# A nanobody interface with a class II aldolase/adducin domain protein

The starting design is a 119-residue nanobody that sets all three complementarity-determining regions (CDRs) against helices and loops of its target, a class II aldolase/adducin N-terminal domain-containing protein from an uncultured Chryseobacterium species. All structures and binding outcomes described here are computed predictions, not experimental measurements.

Target sequence: MAIKPSGVAYEELTPEMIVLVGIDGSIIEGDLNPSSDTKTHIVLYKNFPEIGGVVHTHSPYAVAWAQAQRAIPCLGTTHADYSPGEIPCTAIMSDEAIKGDYETETGNLIIETFKSYSYKHTPMVLVASHGPFTWGTTPEQAVYHSVILEYLAKMALDTLSINPDISPVRKSLINKHFNRKHGENSYYGQHNRREMK

Starting design: QVQLVESGGGLVQAGGSLRLSCGASGTTLGIIMMGWYRQASGKQRELVASILLGRFIDYADSVKGRFTISRDNAKNTVYLQMNSLKPEDTAVYYCKAGKLRHLELYDYWGQGTQVTVSS

Numbering is sequential along each chain, without an antibody scheme. CDR1 and CDR2 lie against target Glu140 and Val143, with CDR2 also reaching the loop around target Leu32. CDR3 covers target Tyr144, Ile148 and Tyr151, and its salt bridges include Lys96 to target Glu140 and Glu104 to target Lys181. Every substitution is in the nanobody, and each mutant is compared with the parent sequence, the best design up to that point.

## CDR3 and the neighbouring loops

The first mutant combines Gly98→Asn, Leu103→Tyr and Leu105→Ala in CDR3, and its predicted affinity is far lower. In the parent, Gly98 grazes target Glu140, Leu103 rests on target Ile148 and Tyr151, and Leu105 covers target Glu140, Tyr144 and Arg193. Tyrosine may crowd one site while alanine underfills another, but the mutant has no reliable pose to confirm this.

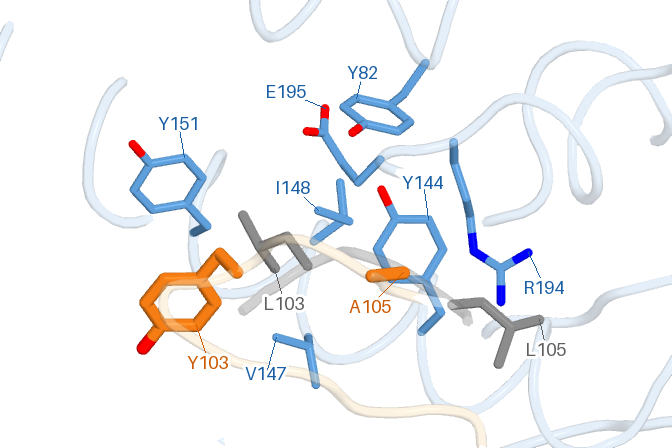
Leu103→Tyr and Leu105→Ala near target Tyr144, Ile148 and Tyr151, with old side chains gray, new ones orange and target residues blue. Each close-up shows one of several predicted models, with close polar atoms joined by dashes; the discussion ignores those that don't recur across predictions.

With Leu53→Ile in CDR2 and Tyr106→Asn in CDR3, the nanobody comes out behind in the prediction. The pose shifts, and residue 53 moves from target Val143 to Leu32. Tyr106 lies against target Arg194 and Met196, whereas the smaller asparagine finds no lasting partner, a plausible contributor to the loss.

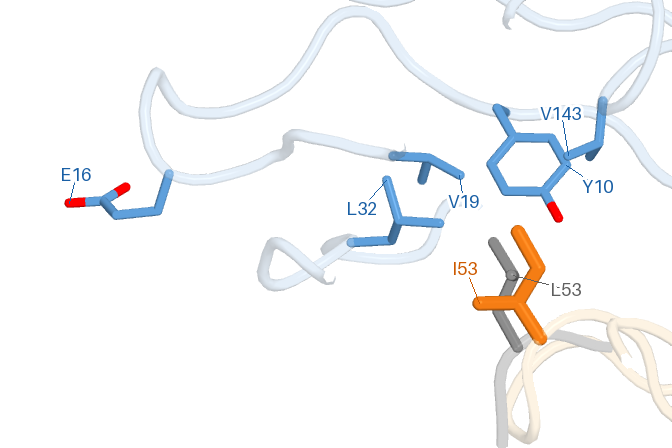
Leu53→Ile with target Leu32 and Val143.

Predicted affinity is much lower for Leu53→His, Lys96→Tyr and Leu103→Ile together. Tyrosine cannot reproduce the lysine's salt bridge to target Glu140, histidine brings polarity to a position facing target Val143, and isoleucine changes the shape presented to target Ile148. Any of these could matter, as the mutant cannot be placed with confidence.

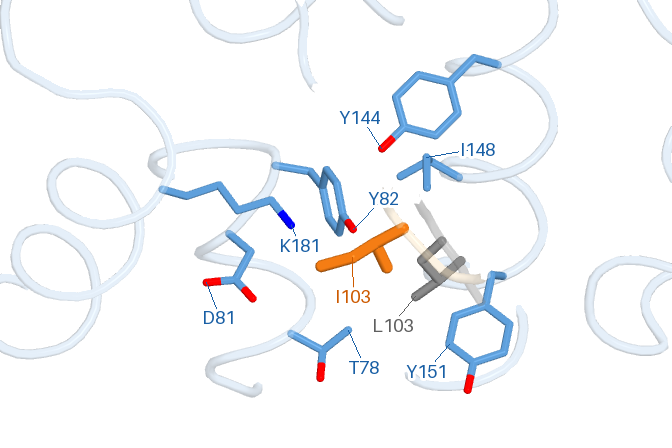
Leu103→Ile, laid onto the parent's pose, among target Tyr82, Tyr144, Ile148 and Tyr151.

Arg55→Pro and Phe56→Val in CDR2, with Glu104→Lys in CDR3, come out far behind in the prediction. The parent's Arg55 only brushes target Glu16, but Phe56 spans target Leu32 to Pro34, and Glu104 pairs with target Lys181 and Arg194. Although the new pose is uncertain, reversing that charge probably introduces repulsion, and valine offers less surface than phenylalanine.

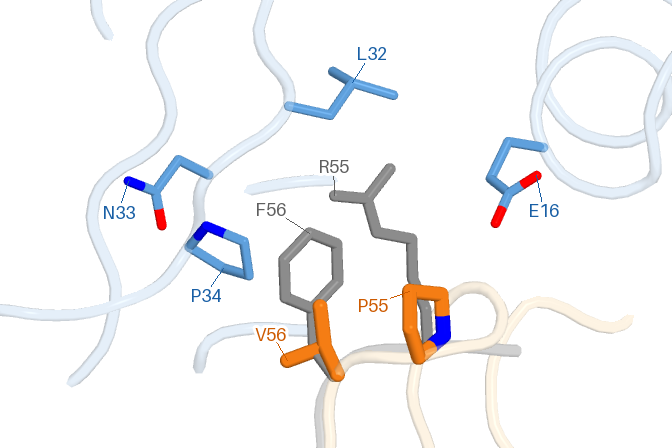
Phe56→Val and Arg55→Pro, laid onto the parent's pose, beside target Glu16, Leu32 and Pro34.

A mutant carrying Ile32→Val in CDR1, Glu104→Met and Tyr106→Arg has far lower predicted affinity and no dependable pose. Valine shortens a side chain that touches target Glu140. The other substitutions remove an acid and add a base near target Arg194, which may suit this positively charged region poorly.

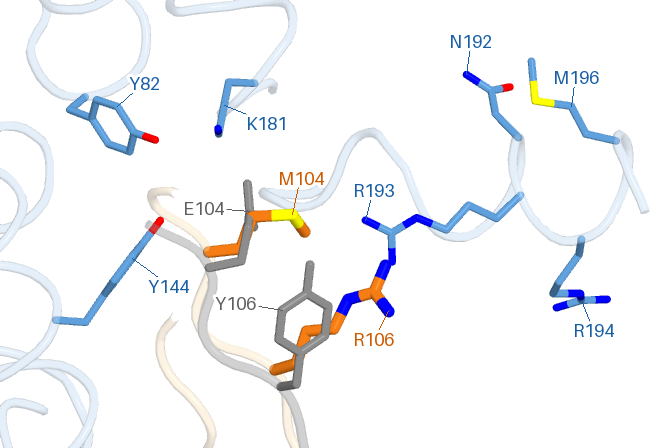
Glu104→Met and Tyr106→Arg with target Lys181, Arg194 and Met196.

## The helix bearing target Glu140 and Tyr144

Predicted affinity is higher when Met33→Phe, Arg55→His and Leu105→Phe are combined, one in each CDR. Phe33 keeps the contact with target Glu140, His55 meets target Pro15, and Phe105 retains target Glu140 and Tyr144 while leaving Arg193. As the pose shifts, nanobody Gln1, Lys99 and Arg101 gain polar contacts with target Glu195, and Ile32 leaves target Glu140. An aromatic ring may fit against Tyr144 better than leucine does, though no substitution is isolated here. This mutant becomes the parent sequence.

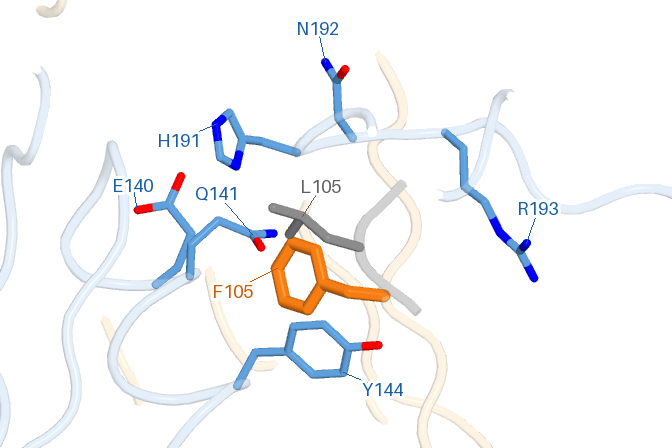
Leu105→Phe beside target Glu140, Gln141 and Tyr144.

Against this parent, the CDR3 set Lys96→Asn, Leu103→Val and Tyr108→Lys falls far behind in the prediction. Asparagine lacks the charge that pairs with target Glu140, valine has less reach toward target Ile148 and Tyr151, and lysine replaces a tyrosine hydrogen-bonded to target Glu195. No trustworthy pose emerges, and the contributions cannot be separated.

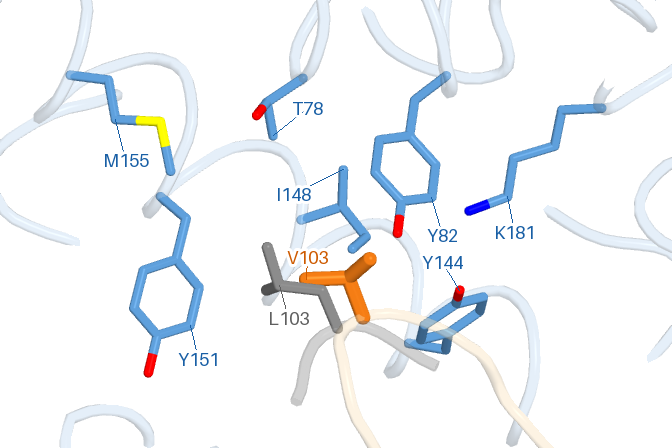
Leu103→Val, laid onto the parent's pose, with target Tyr82, Ile148 and Tyr151.

Gly98→Ser and Leu100→Ile, also in CDR3, come out ahead in the prediction. Serine lightly touches target Glu140, where glycine has no consistent contact, and residue 100 keeps target Tyr144 but releases Val147. The pose adjusts: the contacts of Gln1, Lys99 and Arg101 with target Glu195 disappear, while Ile32 gains target Glu140 and Val143, and Phe105 gains target Gln141. The benefit may therefore come from better seating on the helix. Both substitutions pass into the parent sequence.

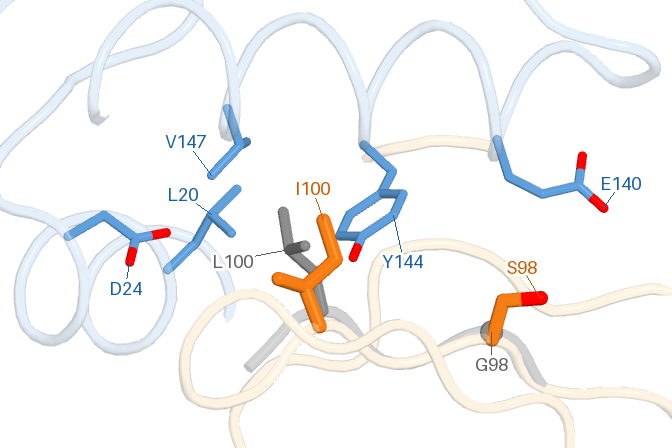
Leu100→Ile and Gly98→Ser near target Glu140, Tyr144 and Val147, with the old nanobody laid onto the new pose.

For Ile100→Trp paired with the reversion Phe105→Leu, predicted affinity is far lower. Residue 100 trades target Tyr144 for Val147, and Ile32 loses target Val143 in a shifted pose. Leu105 touches the same residues as phenylalanine. The bulky tryptophan may displace the nanobody, or leucine may cover its site less fully.

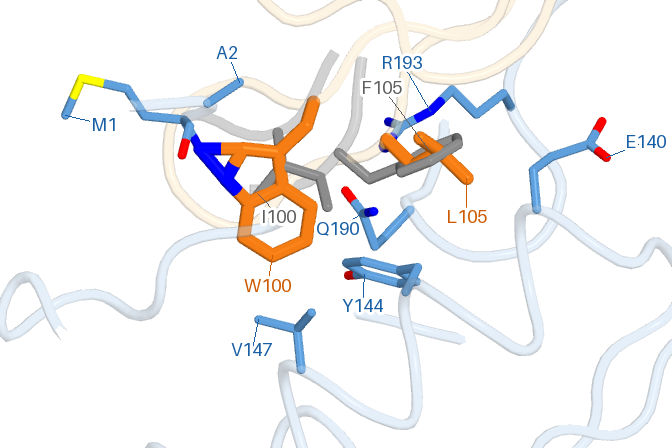
Phe105→Leu and Ile100→Trp with target Glu140, Tyr144 and Val147.

## CDR1, CDR2 and the surface around target Val143

The combination Phe33→Leu, Leu52→Pro and Arg101→His comes out far behind in the prediction, with no well-defined pose. In the parent, Phe33 touches target Glu140, Arg101 has no stable partner, and Leu52 sits on target Pro139, Glu140 and Val143. Proline restricts the backbone and lacks an amide hydrogen, so distortion of CDR2 is a reasonable suspicion.

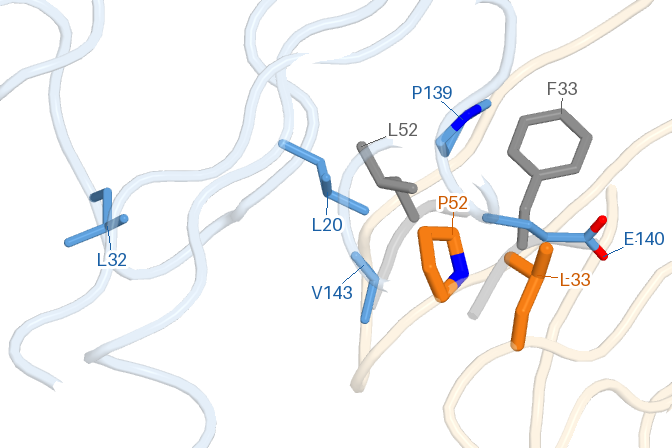
Leu52→Pro and Phe33→Leu near target Pro139, Glu140 and Val143.

Leu29→Arg in CDR1 and Leu53→Met leave predicted affinity about the same. Neither residue at position 29 engages the target steadily. In a shifted pose, residue 53 exchanges target Val143 for Ile3 and Pro15, and Leu52 gains target Leu20. One set of hydrophobic contacts seems to compensate for another, and the parent sequence is retained.

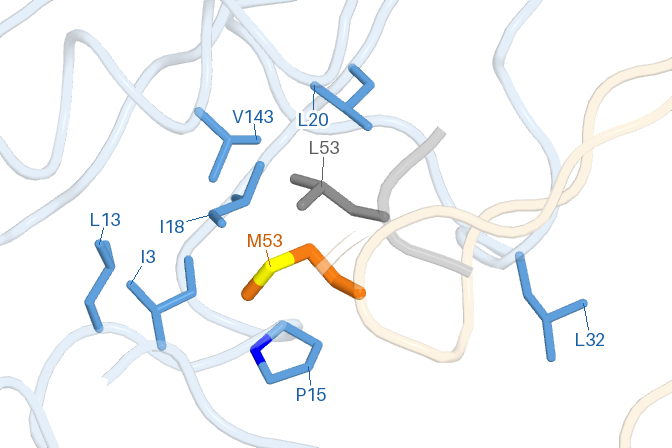
Leu53→Met among target Ile3, Pro15 and Val143.

With Ile31→Lys, Leu53→Tyr and Phe105→Asp, predicted affinity is much lower and the pose is unresolved. Ile31 has no regular contact to lose, while tyrosine enlarges the side chain facing target Val143. Aspartate removes the ring from target Tyr144 and would put a negative charge near target Glu140, a likely penalty.

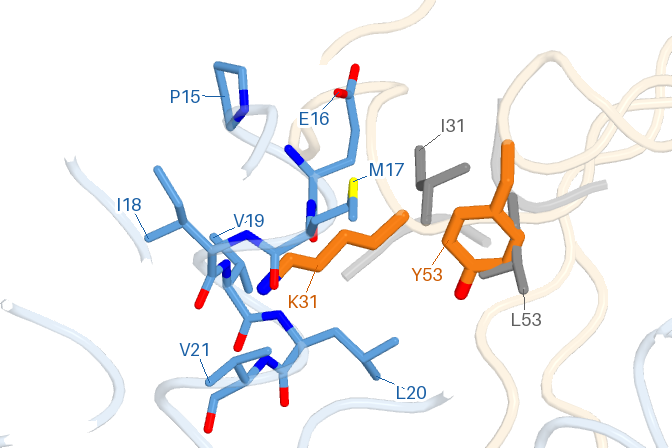
Leu53→Tyr and Ile31→Lys, laid onto the parent's pose, beside target Pro15 to Val21.

The pair Ile32→Asn and Phe105→Ile finishes far behind in the prediction. Ile32 contacts target Leu20, Glu140 and Val143, none of which the polar asparagine holds. Ile105 keeps target Tyr144 but leaves Glu140 and Gln141 for Arg193, forming backbone hydrogen bonds with target Asn192 and Arg194. The shifted nanobody also loses the Lys96 salt bridge, and new contacts, such as Leu53 with target Ile18, apparently fail to compensate.

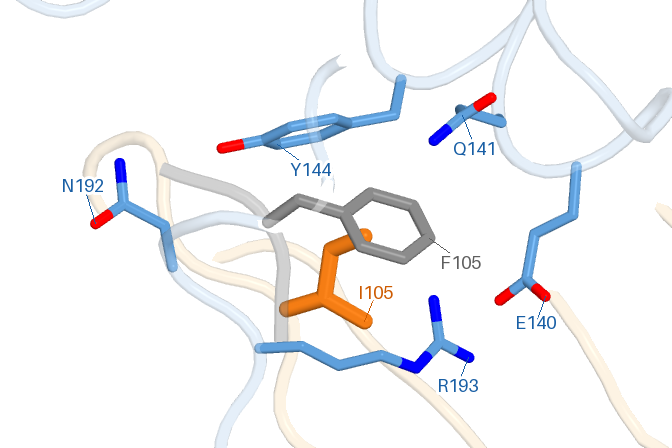
Phe105→Ile with target Glu140, Tyr144, Asn192 and Arg193.

Leu29→Ser, Phe33→Met and Asp58→Tyr come out roughly level in the prediction, so the parent sequence stands. The pose moves, but positions 29 and 58 remain without persistent contacts, and methionine touches target Glu140 as phenylalanine does. This suggests that position 33 does not require a ring.

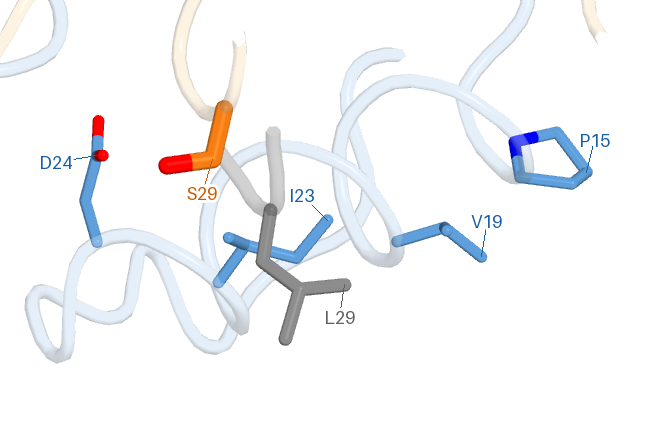
Leu29→Ser with target Pro15, Val19, Ile23 and Asp24.

Combining Phe56→Met with Ser98→Lys gives far lower predicted affinity. Met56 keeps target Leu32 and adds Pro34, while Lys98 turns a glancing contact with target Glu140 into a salt bridge. These local gains do not explain the result. The nanobody adopts a different pose, possibly because the long lysine cannot be accommodated in the original one.

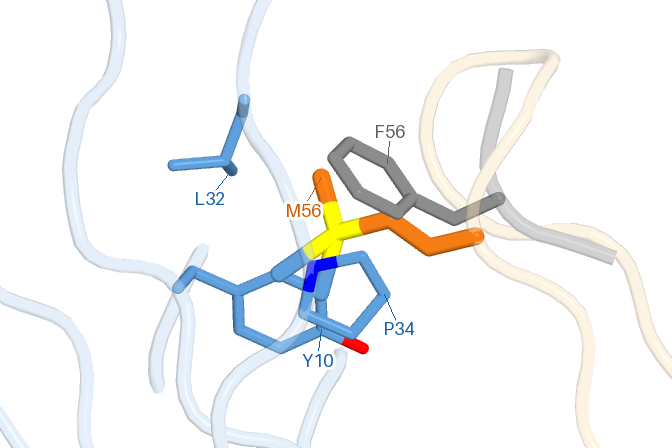
Phe56→Met beside target Tyr10, Leu32 and Pro34.

## The interface as a whole

The best design carries Met33→Phe, Arg55→His, Gly98→Ser, Leu100→Ile and Leu105→Phe. Its predicted affinity is far higher than that of the starting design, and its interface is modelled with confidence.

Final design: QVQLVESGGGLVQAGGSLRLSCGASGTTLGIIFMGWYRQASGKQRELVASILLGHFIDYADSVKGRFTISRDNAKNTVYLQMNSLKPEDTAVYYCKASKIRHLEFYDYWGQGTQVTVSS

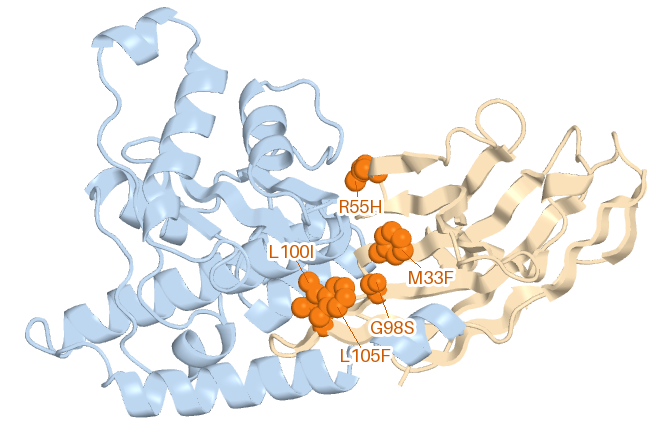
The final complex, with the target pale blue, the nanobody pale orange and side chains that differ from the start as orange spheres.

The predictions favor a largely hydrophobic surface seated on the target helix from Pro139 to Tyr151. Nanobody Ile32 and Leu52 supply aliphatic side chains around target Val143, while Ile100 and the aromatic Phe105 meet target Tyr144. Leu103 rests on target Ile148 and Tyr151, its backbone hydrogen-bonded to target Tyr82 and Tyr144. Complementary charges complete the interface: a positive Lys96 for target Glu140 and a negative Glu104 for target Lys181.

Because the substitutions come in groups, preferences at single positions remain inferences. Position 98 appears to suit a small residue such as serine, positions 33 and 53 accept methionine, and positions 29 and 58 tolerate change. The predictions disfavor mutants that remove either salt bridge, replace Leu103 or Phe105, or put a polar residue at 32, proline at 52 or tryptophan at 100. Added contacts, even a salt bridge, seem to offer little if the seating on the helix is lost.